# A nanobody against an eL8/eL30/eS12/Gadd45 domain protein

The binder covers a surface made of a helix, the loops at either end of it and the edge of a neighbouring β-sheet. This surface belongs to the ribosomal protein eL8/eL30/eS12/Gadd45 domain-containing protein of Halolactibacillus alkaliphilus. All structures and binding outcomes described here come from computation, and none has been measured.

Target sequence: MSNEQKILNLVGLATRARCAVFGEDQILKTIRNKEAKLVLLASDIGANTGKTLTDKSIYYGIPCRTFVEEAQLSQAVGKSRRVAVAITDAGFAKKMLSLLD

Starting nanobody (VHH): QVQLVETGGGLVQAGGSLRLSCAASGSTSSVAAMGWFRQAPGKEREFVATIRRSDGSTYYADSVKGRFTISRDNGKNMVYLQMHSLKPEDTAIYYCAAIQPDSRRKYSTKFYWGQGTQVTVSS

Folding the sequences together gives this model.
């Protein structure tokens, strides 16, 4: 199993465990209040949203990564049009980062 | 790469002040922000403050607003954390961080960390 598929499986698990937050405004809230432990972006995210989330992640000291396209991210969480996710559990975030890095 | 050295930690009584310094060296041209994080025993590392390199904009954790001030040295890769009105709950190892875009991936961040400096606030 590829690292990308392992991460997608973890994102699915985190979503079911209520440890994943979607939507730009909600993700920004989790960044500002330090609930976000990792921000994951689809590689084909739009430039404005990608820049906004990356800049805020830098400012608040949150790890930020791109990896797969929107279609793969959406499929992993059983939704459509998901270009970004904030992982709010440190355990999930630590495991995902070890696979990304 | 980027190397970071923190100084200025120590023991101080509650209500006291300390100033931490961080010197960045190496390949620093891509550093977008520098900041301070802290980690108390048995707790996760937590954000304290950042300063954006391009315009000097600052951001603080709510727990330190009004008591801590982050600043930078003009023309050098030096960042400071001035801490006032210190409380026992501020006791932690304080880490300097340099944060930059990851050159290998668009919209990704890379962190460099210092070794940390201990701050202990006694009652």
């Amino acid at each position: 199993m590829s690292n990308e598929q392992k991460i997608l499986n973890l994102v699915g698990l985190a979503t079911r465990a209520r440890c994943a937050v979607f939507g730009e405004d909600q993700i920004l809230k989790t960044i500002r209040n330090k609930e976000a432990k990792l921000v994951l972006l689809a590689s084909d995210i739009g430039a404005n949203t990608g820049k906004t989330l990356t800049d805020k992640s830098i400012y608040y000291g949150i790890p930020c990564r791109t990896f797969v396209e929107e279609a793969q991210l959406s499929q992993a969480v059983g939704k459509s049009r998901r270009v970004a996710v904030a992982i709010t559990d440190a355990g999930f975030a630590k495991k995902m980062l070890s696979l990304l890095d | 790469q980027v190397q970071l050295v923190e100084t200025g930690g120590g023991l101080v009584q509650a209500g006291g002040s300390l100033r931490l310094s961080c010197a960045a060296s190496g390949s620093t041209s891509s550093v977008a922000a520098m900041g301070w994080f802290r980690q108390a025993p048995g707790k996760e590392r937590e954000f304290v403050a950042t300063i954006r390199r391009s315009d000097g904009s600052t951001y603080y954790a709510d727990s330190v607003k009004g008591r801590f001030t982050i600043s930078r040295d003009n023309g050098k890769n030096m960042v400071y954390l001035q801490m006032h009105s210190l409380k026992p709950e501020d006791t932690a190892i304080y880490y300097c961080a340099a944060i930059q875009p990851d050159s290998r991936r668009k919209y990704s961040t890379k962190f460099y960390w210092g070794q940390g400096t201990q701050v202990t606030v006694s009652s």

Residues are numbered sequentially along each chain, not by an antibody scheme. Each variant is built on, and compared with, the best design so far, called the template. Replacements are always in the binder.

## p.Ser108Leu

The variant with p.Ser108Leu in CDR3 ranks far worse. In the template, the serine rests against target Arg65 and hydrogen-bonds to the backbone of target Thr66. With leucine, no reliable binding mode emerges, which suggests too little room beside the target's strand for a branched side chain.

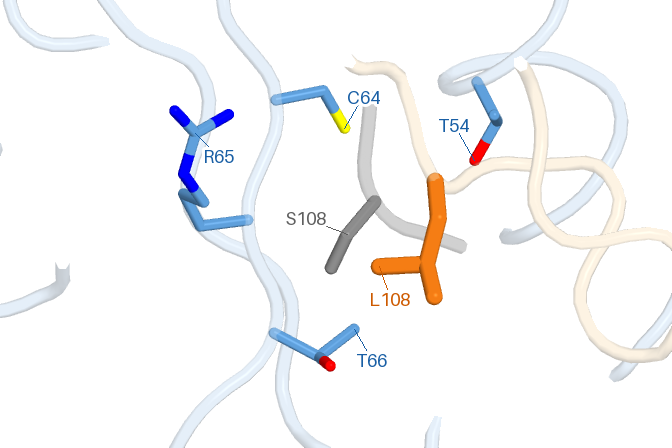
p.Ser108Leu, overlaid on the template's pose near target Thr54, Arg65 and Thr66, with the old side chain gray, the new one orange and target residues blue. In every panel, a dashed line is a polar contact in that particular model; the text goes by what most predictions agree on, which may be fewer bonds.

## p.Arg105Leu

Also in CDR3, p.Arg105Leu ranks far worse and leaves the binder's placement uncertain. The arginine lies near the like charge of target Arg65, but it also hydrogen-bonds to the backbone of target Leu100. Leucine removes both the possible repulsion and the bond, and in this template the bond may matter more.

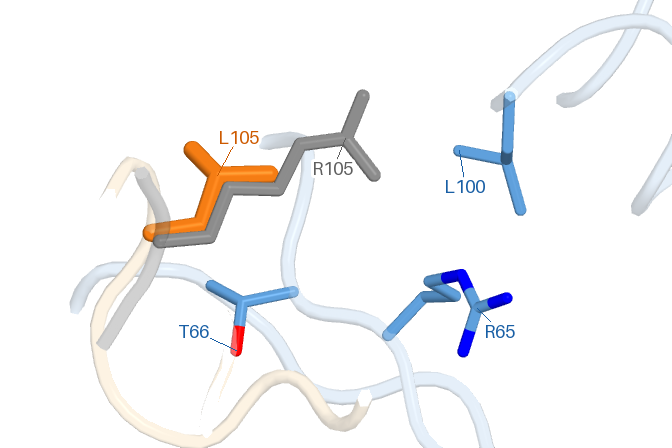
p.Arg105Leu with target Arg65, Thr66 and Leu100.

## p.Arg105Glu, p.Thr109Glu and p.Phe111Trp

Together, the CDR3 replacements p.Arg105Glu, p.Thr109Glu and p.Phe111Trp rank far worse. The template's Thr109 touches target Ile58 and hydrogen-bonds with the backbone of target Cys64, while its Phe111 covers the target's Gly61–Pro63 loop. The variant has no dependable pose. A charged glutamate may fit poorly in the threonine's snug site, but the effects cannot be separated.

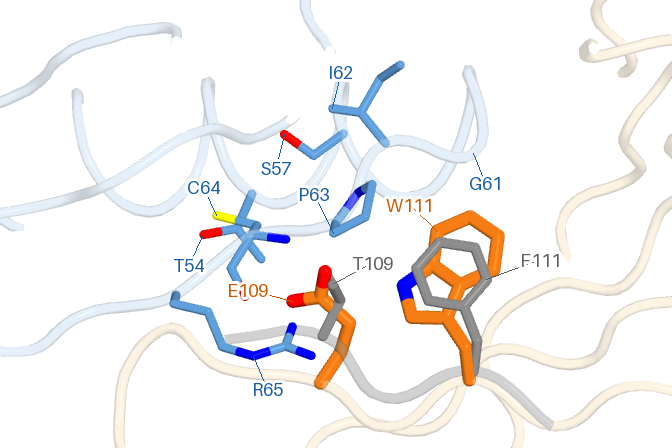
p.Thr109Glu and p.Phe111Trp, overlaid on the template's pose beside target Ser57 and Gly61 to Arg65.

## p.Thr50Met, p.Ser57Ile and p.Tyr107Thr

Combining p.Thr50Met and p.Ser57Ile in CDR2 with p.Tyr107Thr in CDR3 gives a variant that ranks far worse. Binder Ser57 has no lasting contact to lose, but Thr50 hydrogen-bonds to the backbone of target Tyr59, and Tyr107 lies against target Leu41, Ile45, Gly50, Lys51 and Thr66. Losing either the hydroxyl at 50 or the ring at 107 could explain why the complex no longer models convincingly.

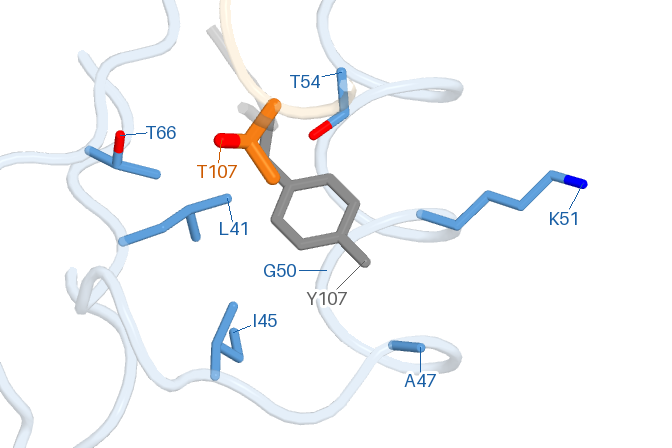
p.Tyr107Thr, overlaid on the template's pose among target Leu41, Ile45, Gly50, Lys51 and Thr66.

## p.Arg52Trp, p.Ser57Arg and p.Lys106Tyr

This variant carries p.Arg52Trp and p.Ser57Arg in CDR2 and p.Lys106Tyr in CDR3, and it ranks far worse. Binder Arg52 both leans on and hydrogen-bonds to target Tyr59, whereas Lys106 reaches target Thr66 through its backbone. Added bulk in CDR2 might crowd the target's helix, though without a trustworthy pose no single cause can be assigned.

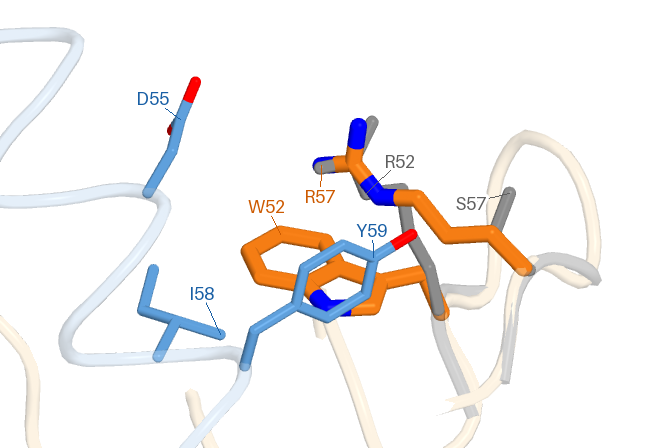
p.Arg52Trp and p.Ser57Arg, overlaid on the template's pose near target Asp55, Ile58 and Tyr59.

## p.Arg52Met

On its own, p.Arg52Met ranks worse. Methionine keeps a long, flexible side chain but cannot reproduce the arginine's hydrogen bond to target Tyr59. That loss may matter in this template, although the variant's pose is too uncertain to confirm it.

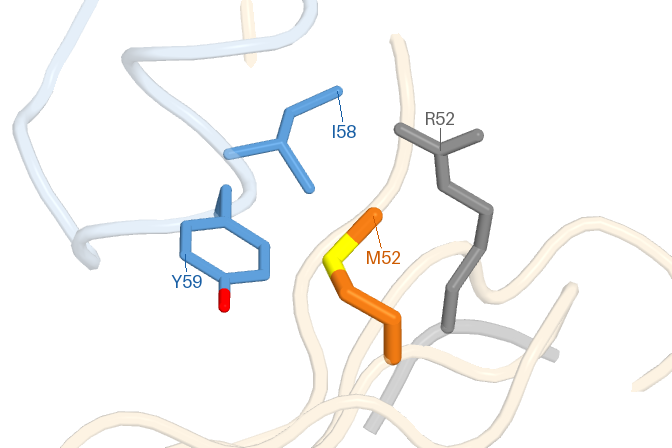
p.Arg52Met with target Ile58 and Tyr59.

## p.Ser108Gly

With p.Ser108Gly, the design ranks far better. The serine's contacts with target Arg65 and Thr66 give way to a hydrogen bond from the glycine backbone to Thr54 on the target's helix. Binder Tyr107 gains contact with target Ala47, and binder Thr109 with target Ser57. Meanwhile, binder Arg105 moves away from target Arg65 and Leu100, and binder Thr50 stops packing against target Tyr59.

Glycine's small size and backbone freedom probably let CDR3 settle closer to the helix. This variant becomes the template.

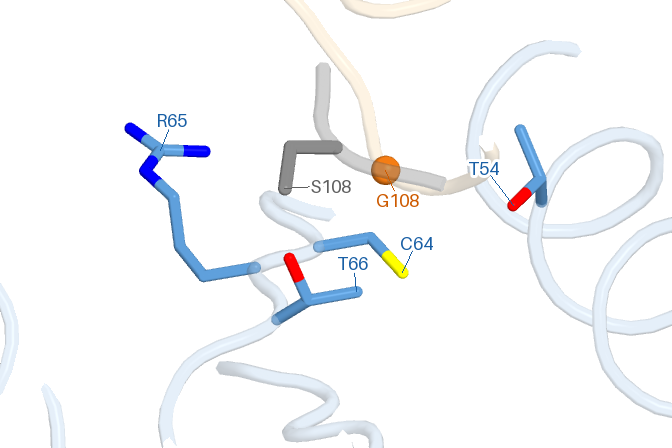
p.Ser108Gly with target Thr54, Cys64, Arg65 and Thr66.

## p.Arg52Glu, p.Gly108Phe and p.Phe111Arg

The set p.Arg52Glu, p.Gly108Phe and p.Phe111Arg ranks far worse and yields no credible complex. Glutamate could in principle relieve the repulsion between binder Arg52 and target Lys56. However, the variant also puts a large ring where glycine approaches target Thr54, and a charge against the target's Gly61–Pro63 loop. Crowding at 108 would agree with the leucine result, but it is not isolated here.

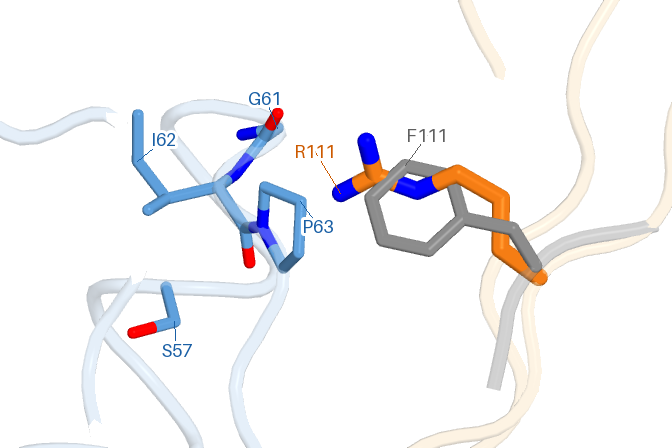
p.Phe111Arg, overlaid on the template's pose near target Ser57, Gly61, Ile62 and Pro63.

## p.Ala32Lys, p.Tyr59Val and p.Lys106Pro

A variant with p.Ala32Lys in CDR1, p.Tyr59Val in CDR2 and p.Lys106Pro in CDR3 ranks better. The new lysine touches target Ile58, as the alanine did. Valine keeps the packing against target Tyr59 and Tyr60 while giving up hydrogen bonds to target Lys34 and the backbone of target Arg32. Position 106 has no stable contact before or after.

The contacts do not explain the gain. Proline may stiffen CDR3, but credit belongs to the group, and all three replacements enter the template.

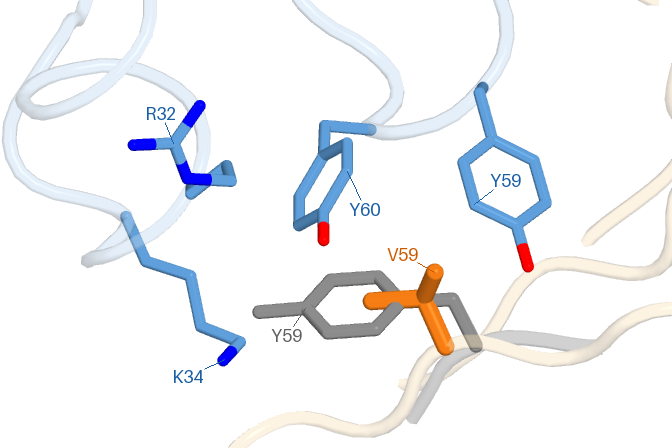
p.Tyr59Val with target Arg32, Lys34, Tyr59 and Tyr60.

## p.Gly108Leu

Introducing p.Gly108Leu makes the design rank far worse. The glycine's backbone bond to target Thr54 implies a close approach, and with leucine the binder finds no well-defined position. Leucine has now fared badly in place of both serine and glycine, which points to a lack of space.

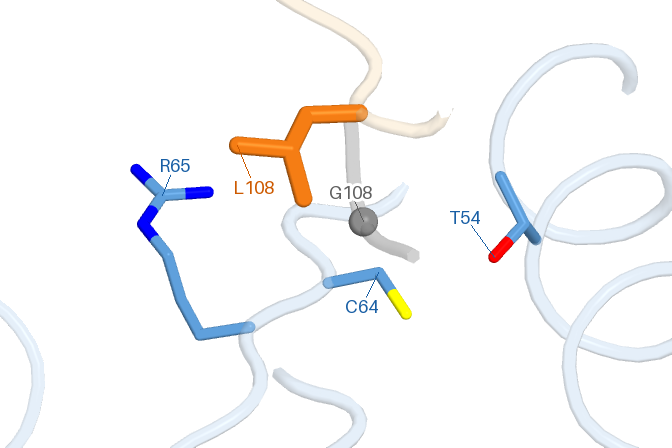
p.Gly108Leu, overlaid on the template's pose near target Thr54, Cys64 and Arg65.

## p.Arg105Leu, p.Pro106Thr and p.Phe111Asn

The CDR3 combination p.Arg105Leu, p.Pro106Thr and p.Phe111Asn ranks worse. Leucine rests on target Arg65 instead of bonding to the backbone of target Thr66, as the arginine now does. Threonine only grazes Thr66, and asparagine loses the phenylalanine's hold on the target's Gly61–Pro63 loop.

Elsewhere, binder Tyr107 gains a backbone hydrogen bond to target Thr66, and binder Thr109 trades a bond to the backbone of target Ile62 for one to Arg65. The salt bridge from framework Glu44 to target Lys94 disappears. The new contacts apparently do not cover the losses, and no one replacement can be blamed.

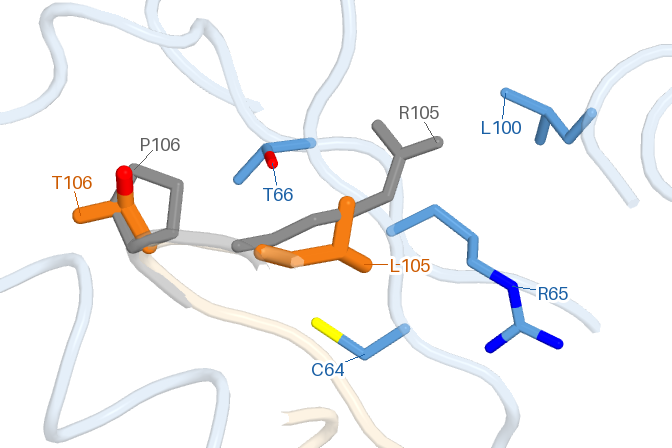
p.Arg105Leu and p.Pro106Thr with target Cys64, Arg65, Thr66 and Leu100.

## p.Tyr107Glu

The single replacement p.Tyr107Glu ranks far worse, with no settled pose. The tyrosine lies across target Ile45, Ala47, Gly50 and Lys51 and hydrogen-bonds to the Ala47 backbone. Although target Lys51 might seem a partner for glutamate, the patch is largely nonpolar and probably suits a flat ring better than a carboxylate.

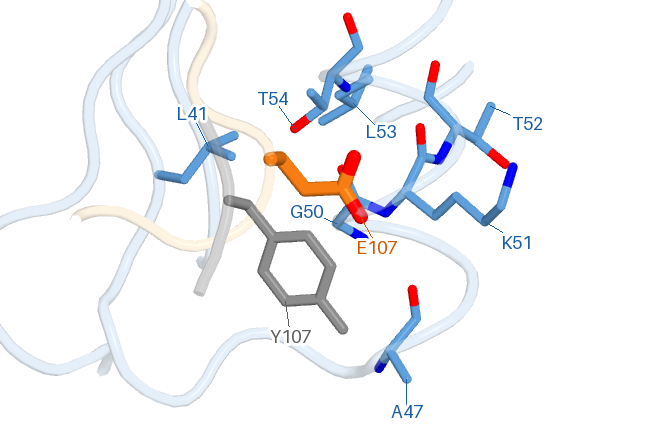
p.Tyr107Glu, overlaid on the template's pose among target Leu41, Ala47, Gly50, Lys51 and Thr54.

## p.Arg52Leu, p.Arg105His and p.Thr109Gln

Made together, p.Arg52Leu, p.Arg105His and p.Thr109Gln rank far worse, and the pose becomes unreliable. In the template, Arg52 touches target Tyr59 and Arg105 bonds to the backbone of target Thr66. Binder Thr109 nestles among target Ser57, Ile58 and Cys64, bonding to the backbone of Ile62 and Cys64. The longer glutamine may be unable to keep that geometry, though the other replacements could contribute.

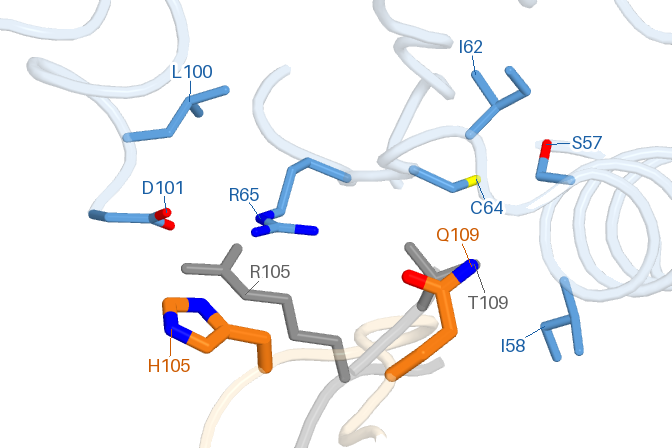
p.Thr109Gln and p.Arg105His with target Ser57, Ile58, Ile62, Cys64, Arg65 and Leu100.

## p.Phe111Thr

The ranking is essentially unchanged by p.Phe111Thr. Threonine loses the ring's packing against the target's Gly61–Pro63 loop, and binder Thr109 again swaps its bond to target Ile62 for one to Arg65. The ring therefore seems dispensable, despite its visible contacts. The template keeps phenylalanine.

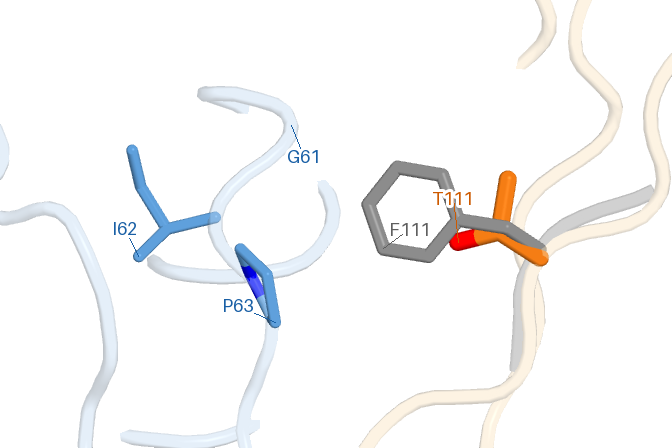
p.Phe111Thr with target Gly61, Ile62 and Pro63.

## p.Tyr107Ile

With p.Tyr107Ile, the variant ranks worse. Isoleucine still touches target Gly50 and reaches Leu41 and Thr66, but it loses Ile45, Ala47 and Lys51, along with the hydrogen bond to the Ala47 backbone. A hydrophobic side chain seems to be tolerated better than glutamate, without matching tyrosine's breadth or hydroxyl.

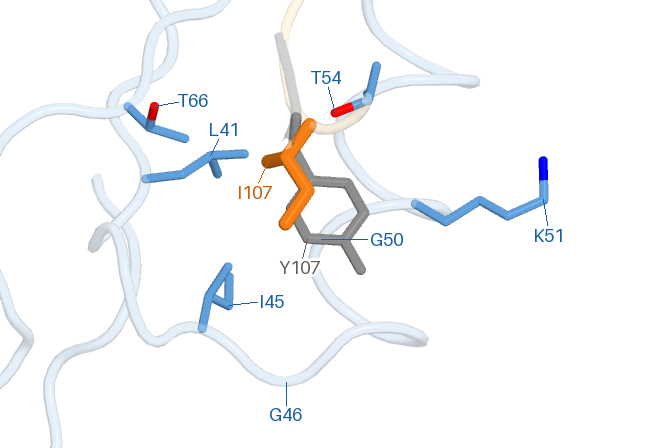
p.Tyr107Ile with target Leu41, Ile45, Gly50, Lys51 and Thr66.

## p.Ser103Pro

In CDR3, p.Ser103Pro ranks better. Neither residue makes lasting contact with the target, so contacts offer no explanation. Proline restricts the backbone and may help hold the loop in its bound shape. The replacement is carried into the template.

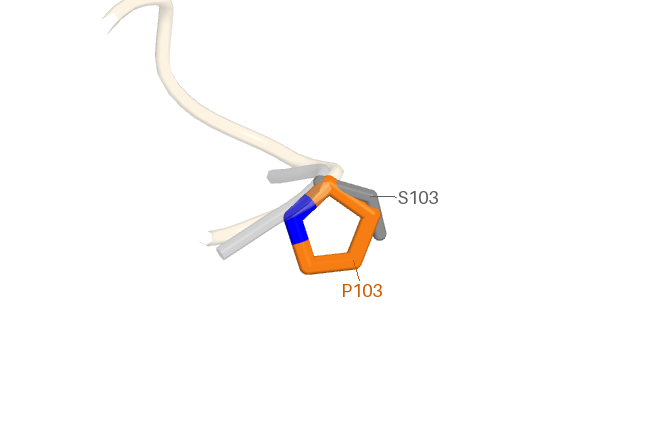
p.Ser103Pro, with no target residue near enough to be drawn.

## p.Thr50Arg

The CDR2 replacement p.Thr50Arg ranks far worse. The short threonine hydrogen-bonds to the backbone of target Tyr59, at the end of the helix. With arginine the complex cannot be placed with confidence, plausibly because a long, charged side chain does not fit so close to the target.

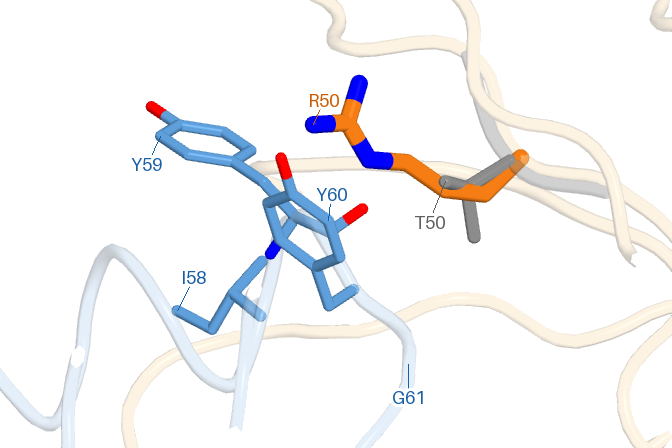
p.Thr50Arg, overlaid on the template's pose near target Ile58, Tyr59, Tyr60 and Gly61.

## p.Arg52Ser

The variant with p.Arg52Ser ranks level with the template, which keeps arginine. Both side chains lie against target Tyr59. The arginine no longer makes the hydrogen bond it had in the starting design, which may be why serine costs nothing here although methionine did earlier.

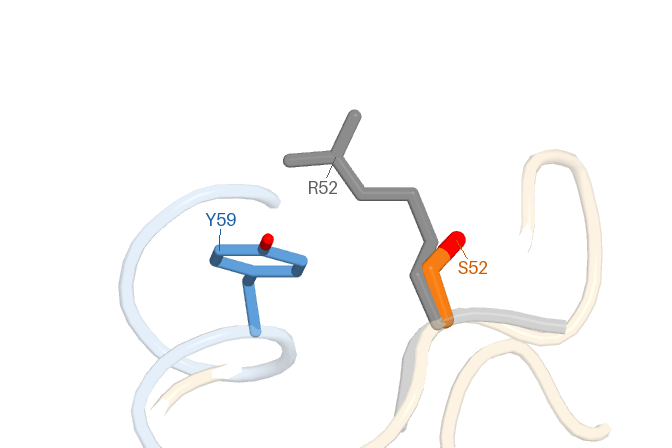
p.Arg52Ser with target Tyr59.

## The resulting design

The best design carries p.Ala32Lys, p.Tyr59Val, p.Ser103Pro, p.Lys106Pro and p.Ser108Gly. It ranks far better than the starting nanobody, and its interface is predicted with confidence.

Final sequence: QVQLVETGGGLVQAGGSLRLSCAASGSTSSVKAMGWFRQAPGKEREFVATIRRSDGSTVYADSVKGRFTISRDNGKNMVYLQMHSLKPEDTAIYYCAAIQPDPRRPYGTKFYWGQGTQVTVSS

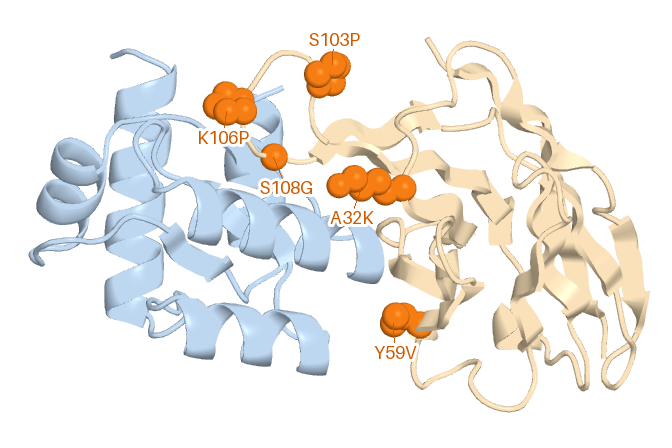
The whole final complex, with the target pale blue, the binder pale orange and the side chains that differ from the start as orange spheres.

## What the predictions favor on this surface

The modelled interface centres on binder positions 107 to 109. The predictions favor tyrosine at 107, lying across the start of the target's helix, and glycine at 108, allowing a close approach to target Thr54. Threonine at 109 pairs with the backbone of target Cys64, although it is only ever replaced in combinations. In CDR2, the predictions favor the short, hydrogen-bonding Thr50 against the backbone of target Tyr59.

Around this core, binder Lys32, Ile99 and Pro101 cover target Ile58, while binder Phe37, Phe47 and Val59 cover the patch formed by target Tyr60 and Gly61. Predicted salt bridges join binder Lys32, Glu44 and Asp62 to target Asp55, Lys94 and Lys34 respectively, none of them tested alone. Proline is favored at 103, and at 106 only as part of a group. Arginine is the safer choice at 105, whereas serine at 52 and threonine at 111 are tolerated in the later templates.

The predictions argue against bulk at 108, a negative charge or loss of the ring at 107, and a long, charged side chain at 50.